The target is a CobW C-terminal domain-containing protein from the Bacillus cereus group, possibly a single domain of the full protein. The site is largely a face of β-sheet, with hydrophobic side chains bordered by charged ones and by neighbouring helices and loops. All structures and outcomes here are computed, not measured.

Target sequence: MLEKEDVIELHHLLKKLNPNAKVLESSFSKVPLQEILNTNLFNYEEASQSAGWIQELNSDYHTPETEEYGINSFVYRRKYPFHPKRLMNWLEKWPLDVVRAKGFFWLASRNNMIGLLSQAGSSITIQGAGEWIAALPETERNQMITEEPEVLKNWDKQYGDRITELVFIGIDMNRSLIEQSLDSCLLTEKEMQQNWNTFIDPIPAFTYTS

The starting design, a 78-residue minibinder: SRRSEFMPATFGFALRRKGKYLAVVFNIDKEELVVAELPDARNEEEAIEGVREAAEEASEEKGWIDFDDNVPYVDRDQ

Predicted starting complex, target first:
């Protein structure tokens, strides 16, 4: 990395023209270069700018709408559990630029249950989505892994498939600021070593829908 | 338990901005976002229906199934 400020500006430009390592791990659609350059067309099928979470429809005749309208999305992915009280406080101060969010979360005080978050506008729903595979009895766990071996790709030695993976979609979102505020809700290394059952948990009990 | 059994994989919202209506649709399994202008939409309700139509088109063309029909509308026409 050269200078911080220069690298940041260059990274913004390079991500629009040749997305980072995420593009190298994806076989998704073309980079929407029309949004950035105005005058240059560049078809680069493997260079999805958003690593696979955003695929703008290519149109040789159209400016990509995500850049023009400030539409963006990202995935917040962390292999740490949330502190229940800090997460509740965060949910109460939901960022207005986020229009839609959905995904699964790992809650320290409910370590065996998959949390499901769904947000649409002013509506936020928290539900249970069953148990982590790692939380199942050994025989049932082994059967699930046999049926879906892809879960082993990112399996943690201690926590298995437990993960937080939230998709955020919105308008003029500040990804860094949103991620920093969510990161403050994760357990610290010190808290990871405590008894999680003692955390105050103000989050409503999970309901279950099918 | 299978997480995908309980979470619709396709979802979106309708947007008004710069004098236009837009459909924004995302599929979590494909990790794809599409944005479409809705030139025939004349109000919020038609824009929301445009999102449903865009999701149905994505189902036919891209295999995006399980659309979450909770479609918010956002007006940022400033």
């Amino acid at each position: 990395m050269l200078e911080k400020e220069d690298v940041i500006e260059l990274h913004h430009l390079l991500k629009k023209l040749n997305p980072n390592a995420k593009v190298l791990e994806s076989s998704f659609s073309k980079v929407p270069l029309q949004e950035i350059l105005n005058t240059n067309l560049f078809n680069y099928e493997e260079a999805s700018q958003s690593a696979g979470w955003i695929q703008e429809l290519n149109s040789d005749y159209h400016t990509p709408e995500t850049e023009e309208y400030g539409i963006n999305s990202f995935v917040y992915r962390r292999k740490y559990p949330f502190h229940p009280k800090r997460l509740m406080n965060w949910l109460e101060k939901w960022p207005l630029d986020v229009v839609r969010a959905k995904g699964f979360f790992w809650l320290a005080s409910r370590n065996n249950m998959i949390g499901l978050l769904s947000q649409a506008g002013s509506s936020i729903t928290i539900q249970g989505a069953g148990e982590w595979i790692a939380a199942l009895p050994e025989t049932e766990r082994n059967q699930m892994i046999t049926e879906e071996p892809e879960v082993l790709k990112n399996w943690d030695k201690q926590y298995g498939d437990r993960i937080t993976e939230l998709v955020f979609i919105g308008i003029d979102m500040n990804r860094s600021l949103i991620e920093q505020s969510l990161d403050s809700c994760l357990l610290t290394e010190k808290e990871m070593q405590q008894n999680w059952n003692t955390f105050i948990d103000p989050i409503p009990a999970f309901t279950y829908t099918s | 338990s299978r997480r995908s059994e309980f979470m619709p994989a396709t979802f979106g919202f309708a947007l008004r901005r710069k004098g236009k209506y837009l459909a924004v649709v995302f599929n979590i399994d494909k990790e794809e976002l599409v944005v479409a202008e809705l030139p025939d939409a004349r109000n919020e309700e038609e824009a929301i229906e445009g999102v449903r139509e865009a999701a149905e088109e994505a189902s036919e063309e891209k295999g995006w199934i399980d659309f979450d029909d909770n479609v918010p509308y956002v007006d940022r026409d400033q």

At the outset, the binder's strands lay Phe11, Phe13, Leu15, Val24 and Phe26 across a patch formed by the target's Ile71, Val99, Val167, Ile169 and Ile171. The binder's first helix reaches target Phe104, while its Arg17 and Lys18 meet target Tyr69. Every swap below is in the binder and is judged against the best design so far. The binder settles a little differently each time, so distant contacts can change too.

The first trial is E32M, in the third strand, where the glutamate only grazes target Gly52 and Trp53. The calculation is indifferent, and the swap is dropped. Methionine finds target Glu25, a charged partner that probably offers it little hydrophobic burial.

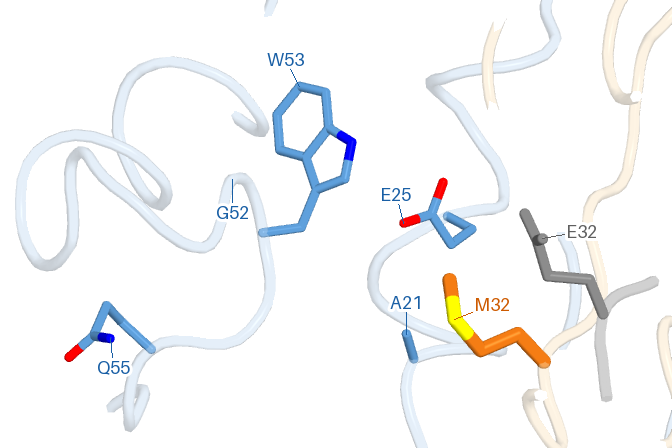
E32M near target Glu25, Gly52 and Trp53, with the old side chain gray, the new one orange and target residues blue. Each close-up shows one of several predicted models, with close polar atoms joined by dashes; the text follows the consensus of the predictions, so the two can differ.

V24W replaces a second-strand valine that rests against target Ile71. The modelled interface deteriorates sharply. Tryptophan still touches Ile71 but gains no other partner, and binder Lys18 loses its packing against target Tyr69. The indole is likely too bulky for a space that valine already fills.

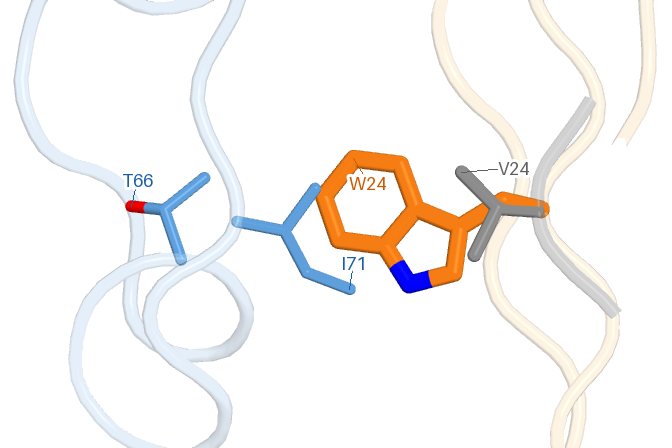
V24W beside target Thr66 and Ile71, with the old binder laid onto the new pose.

The next trial pairs E31W with P72T. Third-strand Glu31 hardly reaches target Phe28, while Pro72, in a loop, lies against target Val99, Arg100 and Ala120. The result is essentially level, and neither swap is kept. Tryptophan spreads over target Ile54, Val75, Val167 and their neighbours, while threonine keeps Ala120 and adds Gly121 but loses Val99 and Arg100. A gain and a loss may be cancelling.

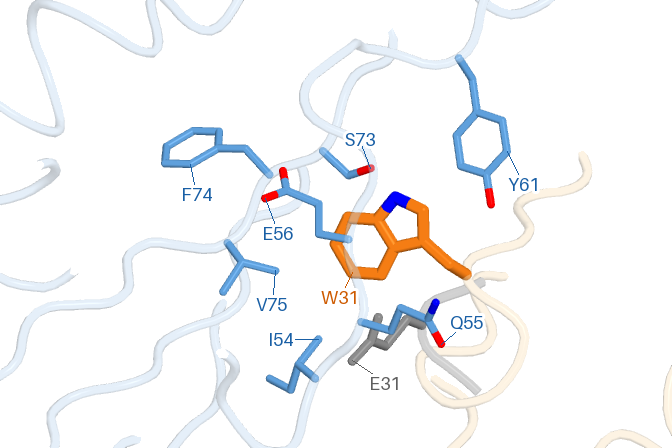
E31W among target Ile54, Glu56, Ser73, Phe74 and Val75.

K18Q alters a loop lysine that hydrogen-bonds to the backbone of target Glu68 and leans on Glu68 and Tyr69. The modelled interface holds steady, so lysine stays. Glutamine preserves the hydrogen bond and the Tyr69 contact, suggesting that the positive charge is dispensable.

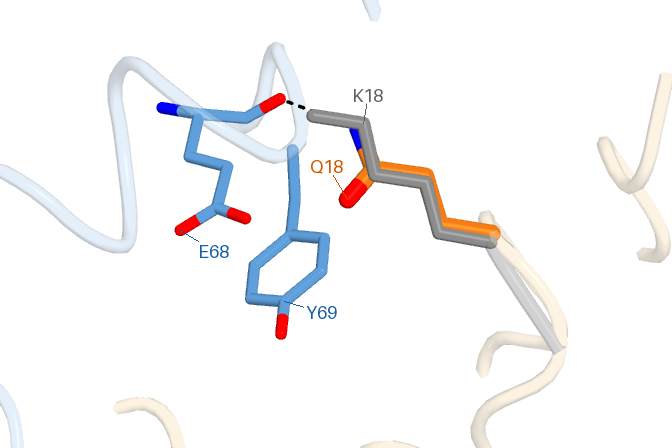
K18Q beside target Glu68 and Tyr69, with the old binder laid onto the new pose.

With E37L, the third strand gives up a glutamate that hydrogen-bonds to target Tyr69 and sits near target Glu65. This swap is favored by the calculation and carried forward. Leucine nestles against both residues, and binder Arg2 and Arg3 pick up salt bridges to target Asp161 and Glu165. Relieving the repulsion between two carboxylates, while offering the tyrosine ring a nonpolar neighbour, plausibly outweighs the lost hydrogen bond.

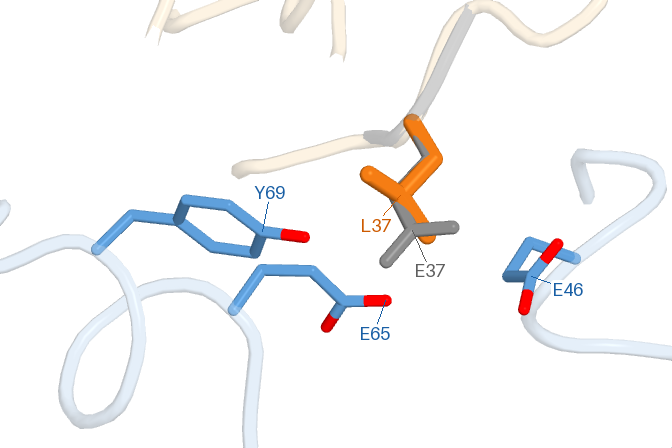
E37L near target Glu65 and Tyr69, with the old binder laid onto the new pose.

R17Y changes a first-strand arginine that touches target Tyr69, hydrogen-bonds to its backbone and forms a salt bridge with target Asp172. The modelled interface deteriorates. Tyrosine retains only the packing against Tyr69, so the loss of both polar interactions is the likely cost.

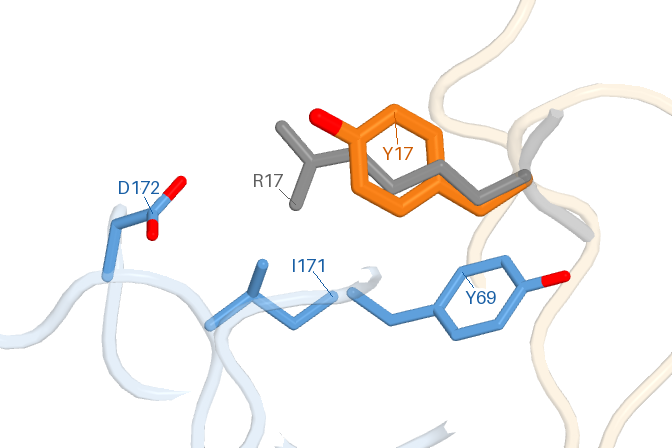
R17Y near target Tyr69, Ile171 and Asp172, with the old binder laid onto the new pose.

N43T falls in a loop where asparagine has no lasting contact with the target. The calculation sees no real difference, and the swap is set aside. Threonine is equally out of reach.

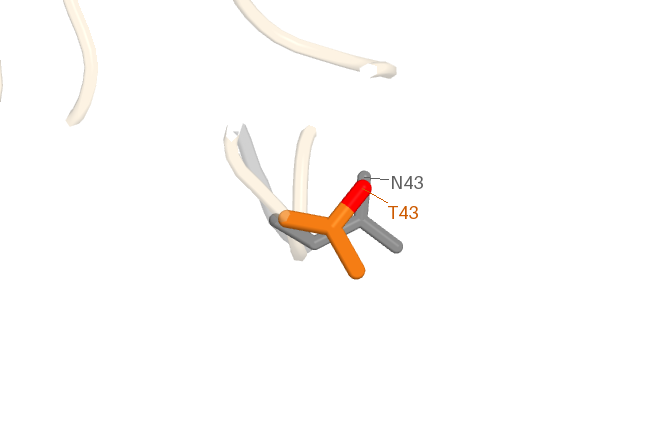
N43T, with no target residue close enough to draw.

V34F and E57Y come together. Val34, in the third strand, has no consistent partner, and Glu57, in the second helix, only brushes target Phe42. The modelled interface improves, and the pair joins Leu37 in the best design so far. Phe34 reaches target Val23 and Ile54, and Tyr57 also meets Ile54. The rings appear to extend the interface onto nonpolar loop residues, though this trial cannot divide the credit.

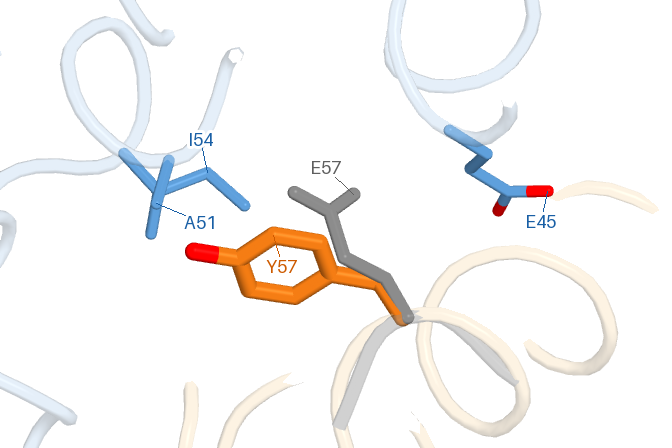
E57Y near target Glu45, Ala51 and Ile54, with the old binder laid onto the new pose.

D40S shortens a loop aspartate that just skims target Asn40. Little changes in the calculation, and aspartate remains. Serine makes no regular contact, so the original touch probably contributes little.

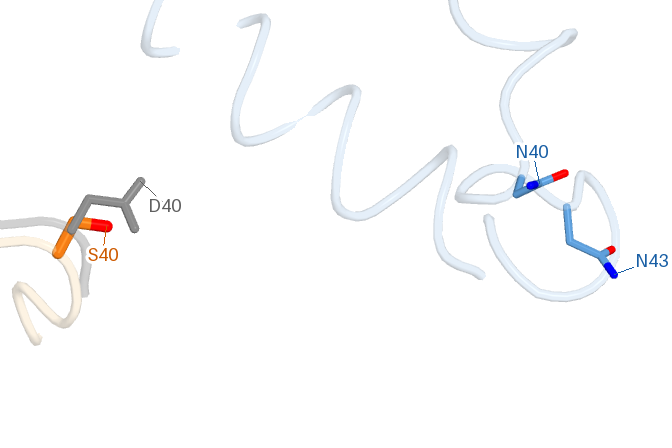
D40S near target Asn40 and Asn43.

Another trial combines F6W and E32Q. Phe6, in the first helix, sits against target Phe104 and Ala129, while Glu32 has no settled contact. The pair is disfavored by the calculation. Tryptophan keeps both partners and adds a hydrogen bond to the Ala129 backbone, and glutamine stays clear of the target. Elsewhere, binder Arg17, Lys20 and Phe26 lose target Ile171, Tyr69 and Val75 respectively, although other contacts form. The larger ring may be nudging the binder out of register, but it is not tested alone.

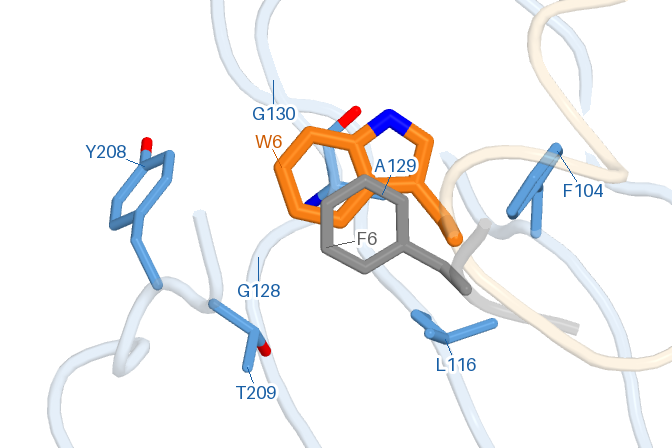
F6W among target Phe104, Leu116, Gly128, Ala129 and Gly130.

E5G and L33V affect a first-helix glutamate with no steady partner and a third-strand leucine seated against target Asn72, Ser73 and Ile169. Here the modelled interface deteriorates severely. Glycine makes no contact, and the shorter valine scarcely reaches Ser73. Lost packing is a natural explanation, but glycine could also loosen the helix.

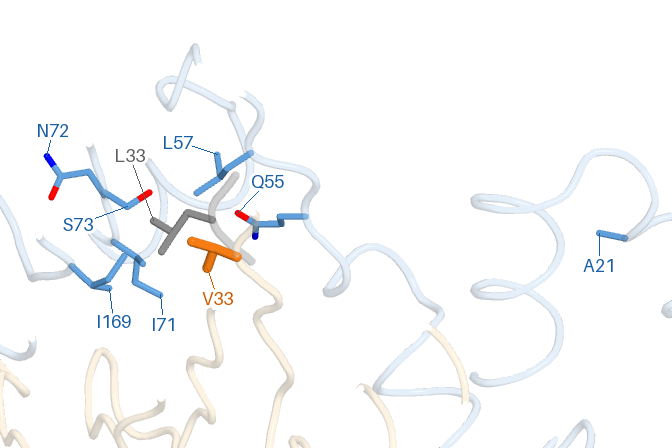
L33V near target Ile71, Asn72, Ser73 and Ile169.

I28Q replaces a loop isoleucine that lies against target Glu165. The calculation strongly disfavors it. Glutamine moves to target Val167, while binder Phe13, Arg17 and Phe26 lose target Arg100, Ile171 and Val75 respectively. A flexible amide may be a poor substitute for a branched hydrocarbon beside the hydrophobic patch, although the local contacts hardly account for so large a drop.

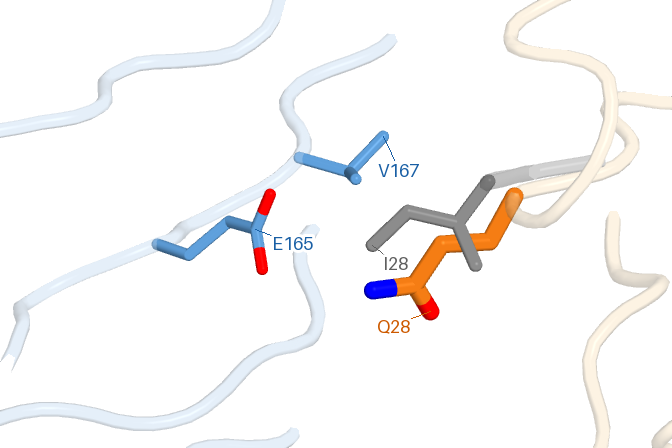
I28Q beside target Glu165 and Val167.

R76F acts on a loop arginine near the C-terminus that touches target Ile171. The outcome is about even, and the swap is not retained. Phenylalanine adds target Val99, but binder Val35 and Tyr57 come away from target Leu57 and Ile54, perhaps offsetting the gain.

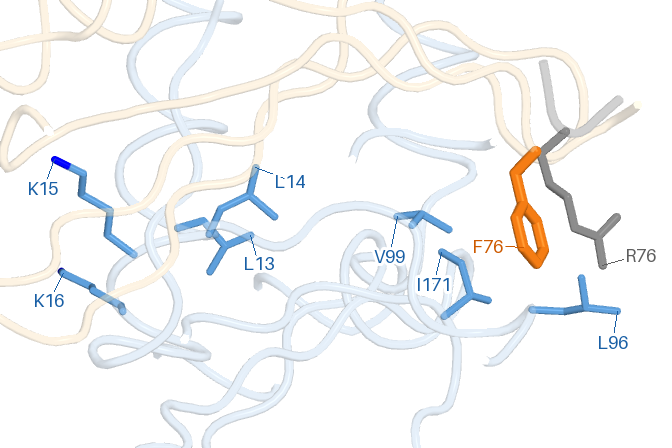
R76F near target Leu96, Val99 and Ile171.

R76Y tries tyrosine in place of that same arginine against target Ile171. The modelled interface is again much the same, and arginine stays. This ring also reaches target Val99, while binder Tyr57 again leaves target Ile54. The position seems tolerant, with no net reward for either ring.

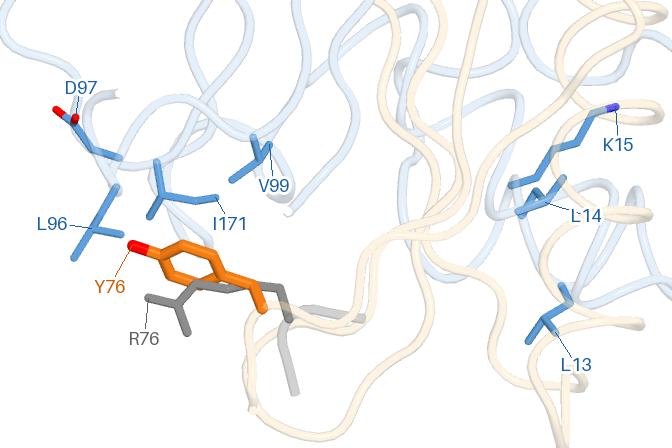
R76Y near target Asp97, Val99 and Ile171.

L15F is tried with A54S. First-strand Leu15 contacts target Ile71, and Ala54, in the second helix, has no stable partner. The combination is disfavored by the calculation. Phenylalanine spans target Ile71 and Ile171, serine faintly touches target Ile54, and binder Arg17 and Lys20 lose target Ile171 and Tyr69. Crowding near Ile71 would echo V24W, but serine, a weaker helix former than alanine, may share the blame.

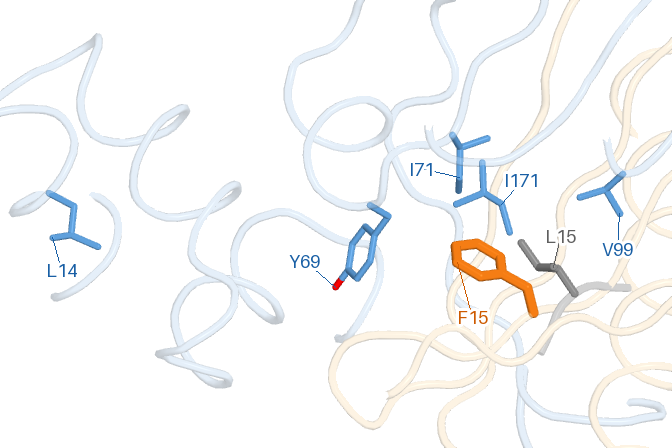
L15F among target Tyr69, Ile71, Val99 and Ile171.

S1R and Y57E change the N-terminal serine, which lightly touches target Glu148, and the helix tyrosine resting on target Ile54. The calculation has no clear preference, so neither is adopted. Arginine lies along Glu148, and the restored glutamate hydrogen-bonds to target His62. This hints that Phe34 supplied most of the earlier paired gain, though the new contacts could be compensating for the tyrosine.

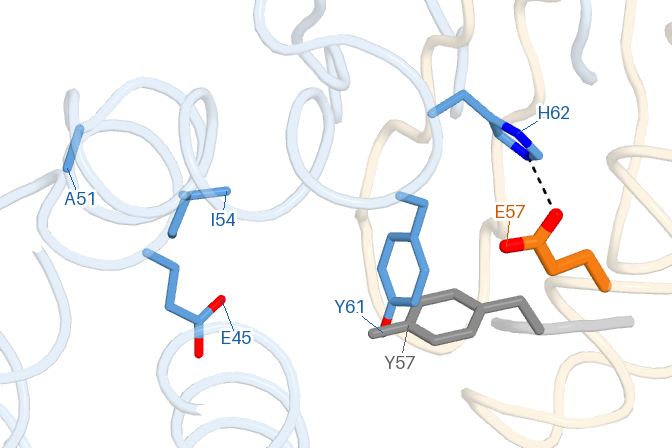
Y57E near target Ile54, Tyr61 and His62.

The best design overall carries V34F, E37L and E57Y. It is strongly favored over the start by the calculation, and its interface is predicted with confidence.

Final sequence: SRRSEFMPATFGFALRRKGKYLAVVFNIDKEELFVALLPDARNEEEAIEGVREAAEYASEEKGWIDFDDNVPYVDRDQ

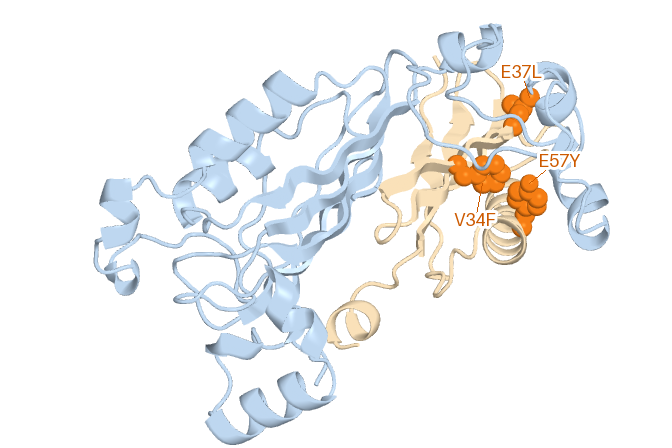
The whole final complex, with the target pale blue, the binder pale orange and side chains that differ from the start as orange spheres.

For this target, the predictions favor a closely fitted hydrophobic centre. Binder Phe11, Phe13 and Phe26, never varied here, cover target Val99, Val167, Ile169 and the stems of Arg100 and Lys102, while Phe6 and Met7 meet target Phe104. Near target Ile71, the preferred designs keep modest aliphatic side chains at binder positions 15 and 24, and they retain Ile28 and Leu33 nearby.

At the rim, the predictions favor leucine over glutamate at binder position 37 beside target Tyr69, arginine over tyrosine at 17, and a hydrogen-bond donor at 18 for the target Glu68 backbone. Aromatic reach toward target Val23 and Ile54 also looks useful, with the case stronger for binder position 34 than for 57. Binder positions 32, 40, 43 and 76 appear tolerant but unrewarding. The calculations argue against an acid near target Glu65, tryptophan at binder position 24 and glutamine at 28. Less certainly, since those swaps came in pairs, they caution against enlarging binder positions 6 and 15 or shortening 33.